Researcher: Which surface of this Oceanospirillaceae 3'-5' exonuclease does the antibody Fv cover? Numbering is sequential along each chain.

Target: MTWLRQAFSKMAPTFSLFTPKPLPDTLVCLDTETTSMNVKDAQLLSIGAVRIRNGVIQGEEKFDVLVKREDSETTDHDEHTAIPIHRILPQDSQQGIPLEQALTSLRLFIGHAPIVGYNIDFDRKVLEKHLGAKLKNDFIEVSDQFLKRETRRRMSSAPGGHIDLSFDHICETLDVPVFARHSALGDAITTAMVYLKLR

Starting design: VH: QVQLQQPGSELVRPGASVKLSCKASGYTRPFLLVHWVKQRPGQGLEWIGNIILALGITNYNEKFKRKATLTVDTSSNTAYMELSSLTSEDSAVYFCTVRSFAYWGQGTSVTVSS VL: DVVMTQTPLSLPVSLGDQASISCRSSQSLVDSDKYIFLHWYLQKPGQSPKLLIYKASNRRSGVPDRFSGSGSGTDFTLKISRVEAEDLGVYFCSQDEYDPITFGGGTKLEIK

Co-folded model of the target and the binder:
């Protein structure tokens, strides 16, 4: 059994990728706001996301949700799991929607698409903690993309050269305007612009 | 360098609306964030909001959210601001500005007169 | 909203004097990446504001070196080492770290 499985793997390496199968050129850029930089203690305050399709940021396909900080809300309501894609869930800024509803809507929004972000591993860990499950999507870190681009661009820079990976430095270097600072949706849109300048 | 063209003045009646234009030229980069700023005589500068010219995505100062509507025409590289339900308090010079306030239009003087 | 407080409101000078203008913010304008989101502008009568200093201390290209900016956190200063006639007008500070973007009330630099 083992030798058959290994032989089959070698013959179809791409076939063994049962990862989500997004539409070609469809990605989701994501950012979250939390109460803490420590994943263990972090509570989700807001989620911002925007879809990129065929290399174009889709201005009408936005996810902008405030999360109610209390997790003791009422149990499942089957209707709210069918919240239509592309409907922004704006609440008055003081209430937000229940965490379970926010996460259900987010999963519908991202589907199987690759997820793009800045320091995206933090957002992934916070989301997975609250979901109680792993996200199988591909994750793309824009600071890694920037590092690769700048390392290549500085041909004479040997290993050990220092490249500033701060968000504002990346935006300034790429001539990307910072949109709506400290908003999860605003940061997601800015990161989407960064991604497109780097690809 | 980027240049921003605004009309010089607009005379409007109270209760009406006015749509101000800001045409960007000389810009070759894919993203341009256009800010709108109000200046009344004897008062400082107030940020109204901004819009990403290529995307039409807006962000407003809450103070102006019911007064101003920002739009774009991407084919002509023109940003617009519509001011509604005009009163004498809306009489001001309105600037558009880009590239982190490095480049400014000449401003449009709006006069609300009965 | 971040409140930007400028002092003085009016600064009479003689040509050749040193001038100093203060801007104080109600919140720190230095983010976790050590960026400073404080900027200075000059507006001459009948003109648009013109950016002089960005990120507290960086002169825009073409701005004379008699202009200097300093400060961090909540307290910022614009200095003009020797005032010339072309420097007269109203100076504004601004912050763009927090929405809404806010401006100081202005300092009028004028002849005694």
């Amino acid at each position: 059994m083992t030798w058959l499985r290994q032989a089959f793997s070698k013959m179809a390496p791409t076939f063994s990728l049962f990862t989500p199968k997004p539409l070609p050129d469809t990605l989701v850029c994501l950012d979250t706001e939390t109460t803490s930089m420590n994943v263990k203690d972090a509570q989700l305050l807001s989620i911002g996301a925007v879809r990129i399709r065929n290399g174009v940021i889709q201005g009408e396909e936005k996810f902008d949700v405030l999360v109610k900080r209390e997790d003791s809300e009422t149990t499942d309501h089957d209707e709210h799991t069918a919240i239509p894609i592309h409907r922004i869930l704006p609440q008055d800024s003081q209430q937000g929607i229940p965490l379970e509803q926010a996460l259900t809507s987010l999963r519908l929004f991202i589907g199987h698409a690759p997820i793009v972000g800045y320091n995206i591993d933090f957002d992934r860990k916070v989301l997975e903690k609250h979901l109680g499950a792993k996200l199988k999507n591909d994750f793309i870190e824009v600071s890694d993309q920037f590092l690769k681009r700048e390392t290549r661009r500085r041909m004479s820079s040997a290993p050990g050269g220092h490249i500033d990976l701060s968000f504002d430095h990346i935006c300034e270097t790429l001539d990307v305007p910072v949109f709506a600072r400290h908003s999860a949706l605003g940061d997601a849109i800015t990161t989407a612009m960064v991604y497109l300048k780097l690809r | 360098q980027v240049q921003l063209q605004q009309p010089g003045s607009e005379l409007v009646r109270p209760g009406a609306s006015v749509k101000l234009s800001c045409k960007a030229s000389g810009y070759t980069r894919p993203f341009l964030l256009v800010h709108w700023v109000k200046q009344r005589p004897g008062q400082g500068l107030e940020w109204i909001g901004n819009i990403i010219l290529a995307l039409g995505i807006t962000n407003y100062n809450e103070k102006f959210k019911r007064k101003a509507t920002l739009t774009v025409d991407t084919s002509s590289n023109t940003a617009y601001m519509e001011l509604s339900s005009l009163t004498s308090e809306d009489s001001a010079v309105y600037f558009c500005t880009v590239r982190s306030f490095a480049y400014w239009g000449q401003g449009t003087s709006v006069t609300v007169s009965s | 909203d971040v409140v930007m407080t400028q002092t003085p409101l009016s600064l009479p000078v003689s040509l050749g004097d040193q001038a100093s203008i203060s801007c104080r913010s109600s919140q720190s304008l230095v983010d976790s990446d050590k960026y400073i989101f404080l900027h200075w502008y000059l507006q001459k009568p009948g003109q648009s504001p013109k950016l002089l200093i960005y990120k507290a201390s960086n002169r825009r290209s073409g701005v004379p070196d008699r202009f200097s900016g300093s400060g961090s956190g909540t307290d910022f200063t614009l200095k003009i080492s020797r005032v010339e006639a072309e420097d007269l007008g109203v100076y504004f500070c601004s912050q763009d770290e927090y929405d809404p973007i806010t401006f100081g009330g202005g300092t009028k630099l004028e002849i005694k």

Modeller: It covers the target's loop from Asp175 to His182 and the neighbouring helices, with hydrophobic Phe179 and Met193 under the heavy chain and acidic Asp168 and Glu172 under the light chain. All structures and outcomes here are computed, with no experimental test.

Researcher: Does heavy-chain N59L with light-chain F37Y/E97Y improve binding?

Modeller: No, predicted binding is far worse. Heavy-chain Leu59 adds packing on target Ala180, and light-chain Tyr37 and Tyr97 gain hydrogen bonds to target Asp168 and His182. But light-chain Tyr35 loses its bonds to target Glu172 and the His169 backbone, which may outweigh those gains.

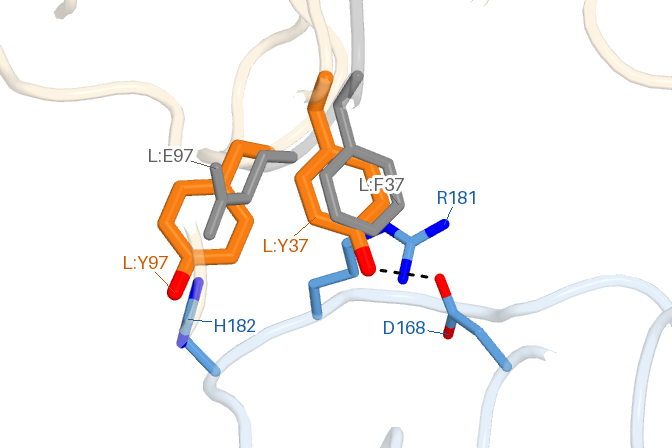
Light-chain F37Y/E97Y beside target Asp168, Arg181 and His182, with old side chains gray, new ones orange and the target blue. Each close-up shows one of several predicted models, with close polar atoms joined by dashes; a bond that most other predictions lack is treated as absent in the text.

Researcher: Is binding worse or better with heavy-chain Y27L and light-chain Y35L/Y98Q?

Modeller: Far worse, by prediction, with no reliable placement on the target. Heavy-chain Tyr27 has no stable contact to lose, so the likelier costs are light-chain Tyr35's hydrogen bonds, which leucine cannot make, and light-chain Tyr98's ring against target His182.

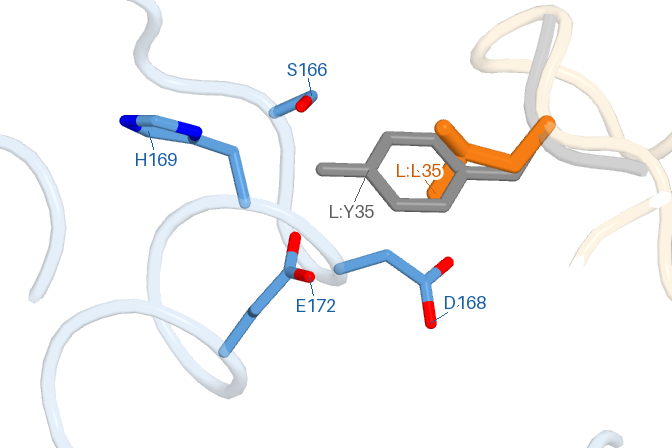
Light-chain Y35L overlaid on the starting pose, near target Asp168, His169 and Glu172.

Researcher: True or false: heavy-chain T58S with light-chain D99E boosts affinity.

Modeller: True, predicted affinity rises, making this the current lead. Light-chain Asp99 only grazes the target, whereas the longer glutamate packs on target Ala180 and hydrogen-bonds to its backbone. That reach probably explains the gain, since heavy-chain position 58 stays peripheral. Light-chain Asp96 gives up its backbone bond to target Arg181.

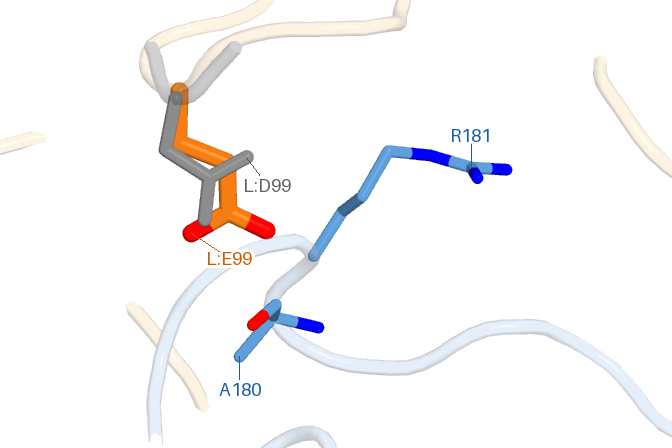
Light-chain D99E beside target Ala180 and Arg181.

Researcher: How would you rate heavy-chain S58G with light-chain Y35F?

Modeller: A far worse binder in the model. Light-chain Phe35 still rests on target Asp168 and His169 but lacks the tyrosine's hydrogen bonds. The missing hydroxyl is the likely cause, though glycine could also loosen the heavy-chain loop.

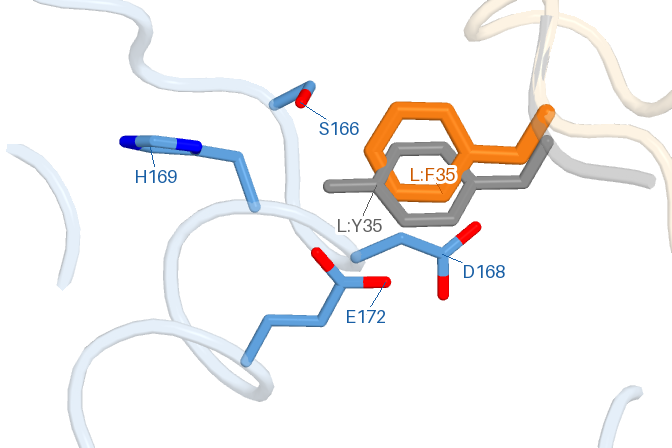
Light-chain Y35F beside target Asp168, His169 and Glu172.

Researcher: Does heavy-chain S58G with light-chain D96T/E99R weaken or strengthen the association?

Modeller: It is predicted to weaken it greatly, leaving the binding position uncertain. The other changes affect marginal contacts, but light-chain Arg99 replaces the glutamate bonded to target Ala180 and could repel nearby target Arg181.

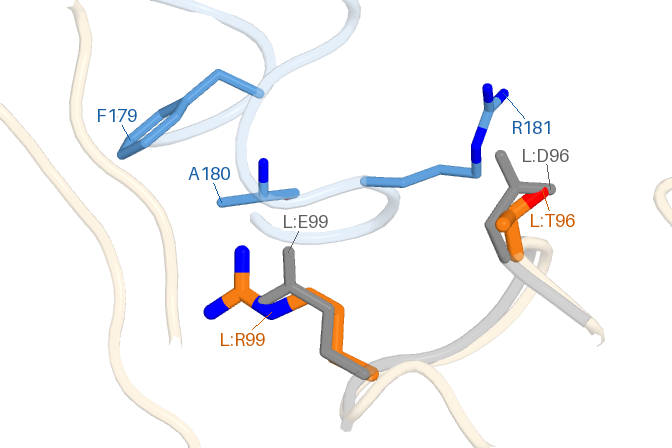
Light-chain D96T/E99R overlaid on the current lead's pose, near target Phe179, Ala180 and Arg181.

Researcher: Is heavy-chain F31L/I52Y affinity-enhancing, reducing or neutral?

Modeller: Strongly reducing, by prediction, with no convincing complex. Heavy-chain Phe31 covers target Pro177, Met193 and Lys197, and heavy-chain Ile52 sits against target Phe179 and Met193. Leucine may underfill the first site while tyrosine crowds the second.

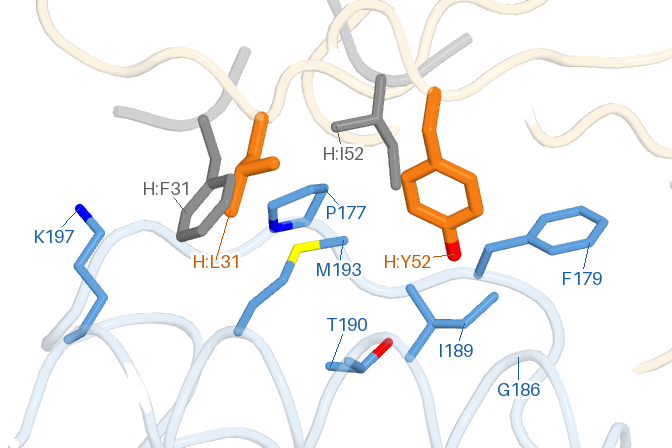
Heavy-chain F31L/I52Y near target Pro177, Phe179, Met193 and Lys197.

Researcher: Does heavy-chain L33R/I52T with light-chain E97Y make the binder stick better?

Modeller: No, modelled binding is much poorer, and the Fv cannot be placed with confidence. Heavy-chain Leu33 and Ile52 both pack on target Phe179, so charge and polarity there probably spoil a hydrophobic fit. Light-chain Glu97 has little contact to lose.

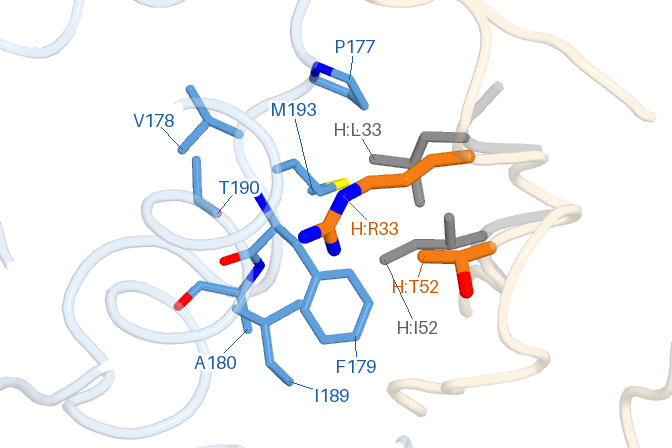
Heavy-chain L33R/I52T overlaid on the current lead's pose, near target Pro177, Phe179 and Met193.

Researcher: Is heavy-chain I52V/I57T better or worse?

Modeller: Far worse in the prediction, again without a dependable pose. Both isoleucines flank target Phe179, and heavy-chain Ile57 also reaches target Gly59 and Ile189. Smaller, less hydrophobic replacements plausibly leave gaps.

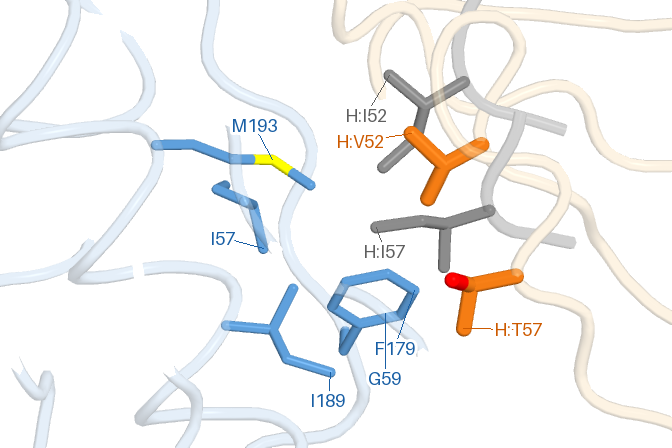
Heavy-chain I52V/I57T near target Phe179, Ile189 and Met193.

Researcher: True or false: heavy-chain N59Q with light-chain F37Y raises affinity.

Modeller: False, predicted affinity falls. Heavy-chain Gln59 gains a hydrogen bond to the target's Ala180 backbone, and light-chain Tyr37 bonds to target Asp168 and Arg181. Yet light-chain Tyr35 again loses target His169, suggesting that the added hydroxyl disturbs its neighbour.

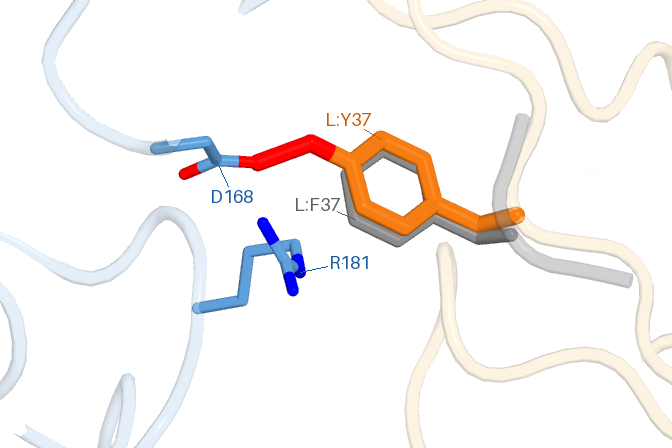
Light-chain F37Y beside target Asp168 and Arg181.

Researcher: What is your assessment of heavy-chain R29K with light-chain Y35S/F37Y?

Modeller: A much worse predicted binder, in a shifted pose. Heavy-chain Lys29 keeps the salt bridge to target Asp175, and light-chain Tyr37 makes the same new bonds. Light-chain Ser35 merely brushes target Asp168, apparently too short to reach the tyrosine's partners.

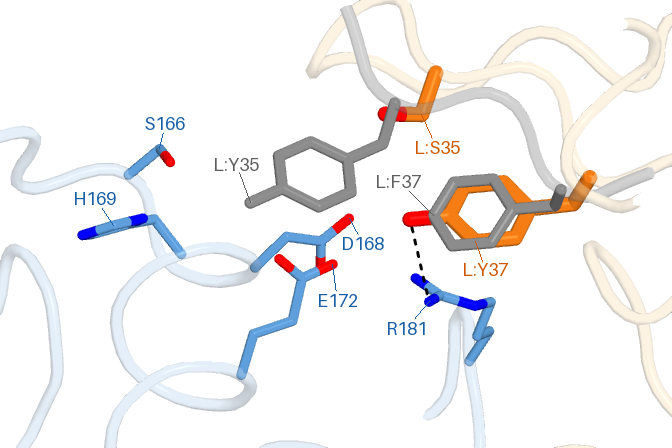
Light-chain Y35S/F37Y near target Asp168, His169, Glu172 and Arg181.

Researcher: Does light-chain D33Y/Y35W/F37W strengthen or weaken binding?

Modeller: It weakens predicted binding sharply. Light-chain Tyr33 gains a hydrogen bond to target Tyr118, and both tryptophans pack against the target. However, light-chain Trp35 makes neither of the tyrosine's hydrogen bonds, so bulk seems a poor substitute.

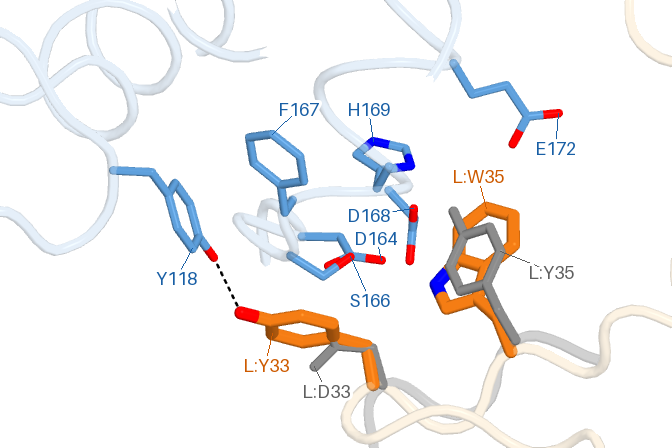
Light-chain D33Y/Y35W near target Tyr118, Ser166, His169 and Glu172.

Researcher: How would you categorise heavy-chain F31W with light-chain Y98H?

Modeller: Strongly affinity-reducing in the model. Heavy-chain Trp31 extends its packing to target Leu196, but light-chain His98 loses the tyrosine's hold on target Arg87 and His182. Light-chain Tyr35 and Glu99 also lose bonds to target His169 and Ala180, so the damage appears to lie on the light-chain side.

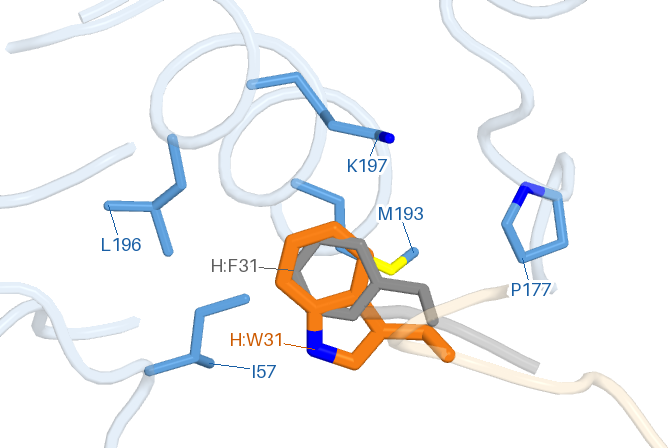
Heavy-chain F31W near target Pro177, Met193, Leu196 and Lys197.

Researcher: Does heavy-chain L33I/I57V help binding?

Modeller: No, predicted binding worsens. Heavy-chain Ile33 retains target Pro177 and Phe179, but the shorter heavy-chain Val57 no longer reaches target Ile189. Light-chain Glu99 also loses its bond to target Ala180, and either loss could contribute.

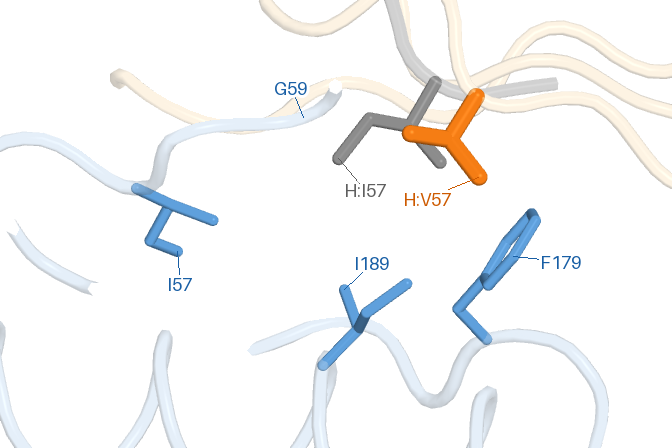
Heavy-chain I57V near target Gly59, Phe179 and Ile189.

Researcher: Is binding worse or better with heavy-chain F31W and light-chain D31S/D33S?

Modeller: Better, by prediction, and this becomes the current lead. Heavy-chain Trp31 trades target Pro177 for target Ile57 and Leu196. Light-chain Ser31 removes a negative charge beside target Asp168, while light-chain Ser33 lets go of target Ser166. Light-chain Tyr35 now bonds to the target's His169 side chain and packs on Glu172. Broader packing and less repulsion may both help, but this round cannot separate them.

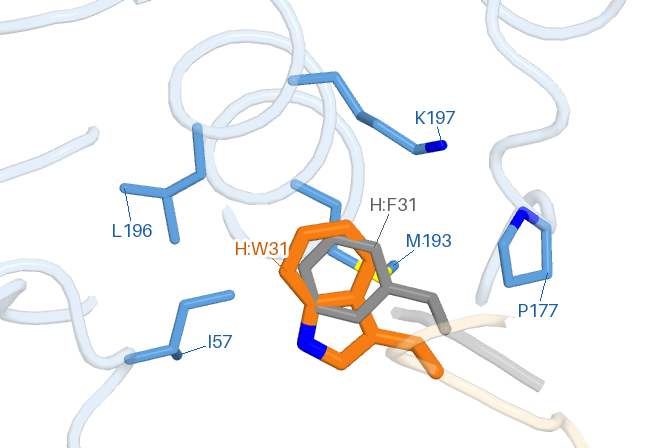
Heavy-chain F31W near target Ile57, Met193, Leu196 and Lys197.

Researcher: True or false: heavy-chain W31S with light-chain K55L/E99R increases affinity.

Modeller: False, computed affinity drops steeply, and no trustworthy pose emerges. The changes remove the tryptophan's broad packing and the salt bridges from light-chain Lys55 to target Glu172 and light-chain Glu99 to target Arg87. Any of these losses could matter.

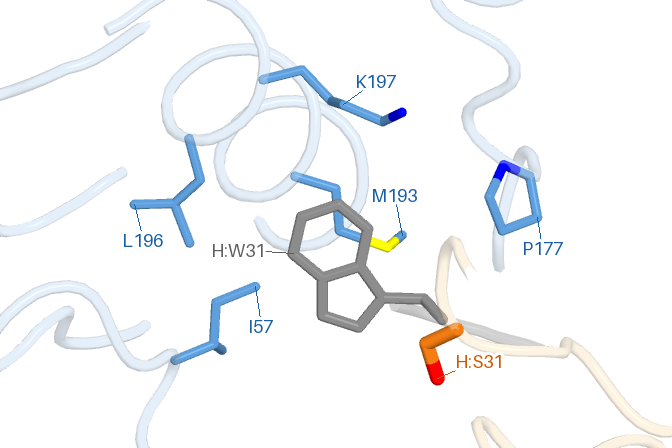
Heavy-chain W31S overlaid on the current lead's pose, near target Ile57, Met193, Leu196 and Lys197.

Researcher: Is heavy-chain S58Y with light-chain F37Y/Y98L better, worse or equivalent?

Modeller: A worse binder, by prediction. Heavy-chain Tyr58 stays peripheral, and light-chain Leu98 scarcely reaches target His182, where the tyrosine packs. Light-chain Tyr37 again bonds to target Asp168 and Arg181 while light-chain Tyr35 loses its His169 bond, another hint that these neighbours compete.

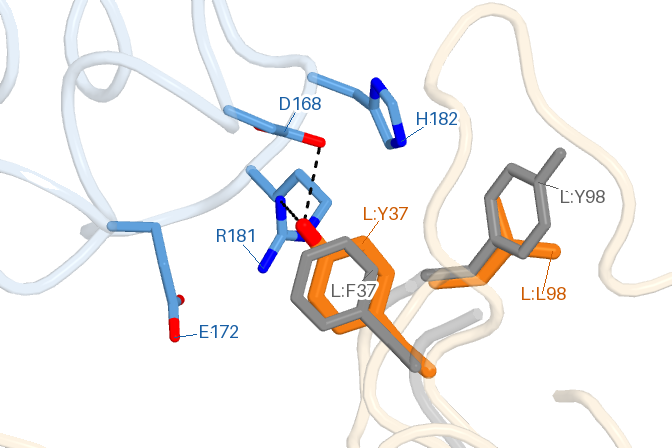
Light-chain F37Y/Y98L near target Asp168, Arg181 and His182.

Researcher: Which design is best overall?

Modeller: The current lead, carrying heavy-chain F31W/T58S and light-chain D31S/D33S/D99E. It is predicted to bind far better than the start, with a confidently modelled interface.

Final design: VH: QVQLQQPGSELVRPGASVKLSCKASGYTRPWLLVHWVKQRPGQGLEWIGNIILALGISNYNEKFKRKATLTVDTSSNTAYMELSSLTSEDSAVYFCTVRSFAYWGQGTSVTVSS VL: DVVMTQTPLSLPVSLGDQASISCRSSQSLVSSSKYIFLHWYLQKPGQSPKLLIYKASNRRSGVPDRFSGSGSGTDFTLKISRVEAEDLGVYFCSQDEYEPITFGGGTKLEIK

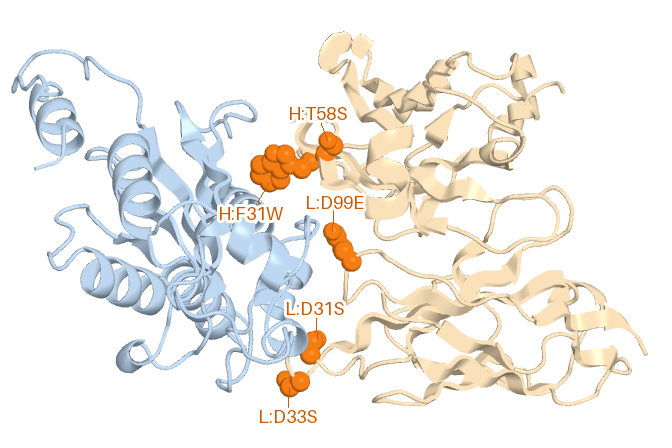
The final complex, with the target pale blue, the binder pale orange and changed side chains as orange spheres.

Researcher: What does this target want from a binder?

Modeller: The predictions favor hydrophobic heavy-chain Leu33, Ile52 and Ile57 around target Phe179, and a large aromatic at heavy-chain 31 over target Met193 and Leu196. On the light chain, they favor Tyr35 against target His169 and Glu172, Phe37 beside it, Tyr98 on target His182, and a neutral residue at 31 near target Asp168. The best design also pairs heavy-chain Arg29 and Arg99 with target Asp175, light-chain Lys34 and Lys55 with target Asp164 and Glu172, and light-chain Glu99 with target Arg87.

Because every round combines changes, individual preferences remain inferences. The predictions argue against smaller or polar residues around target Phe179, arginine at light-chain 99, replacing light-chain Tyr35, and new hydrogen bonds that come at that tyrosine's expense.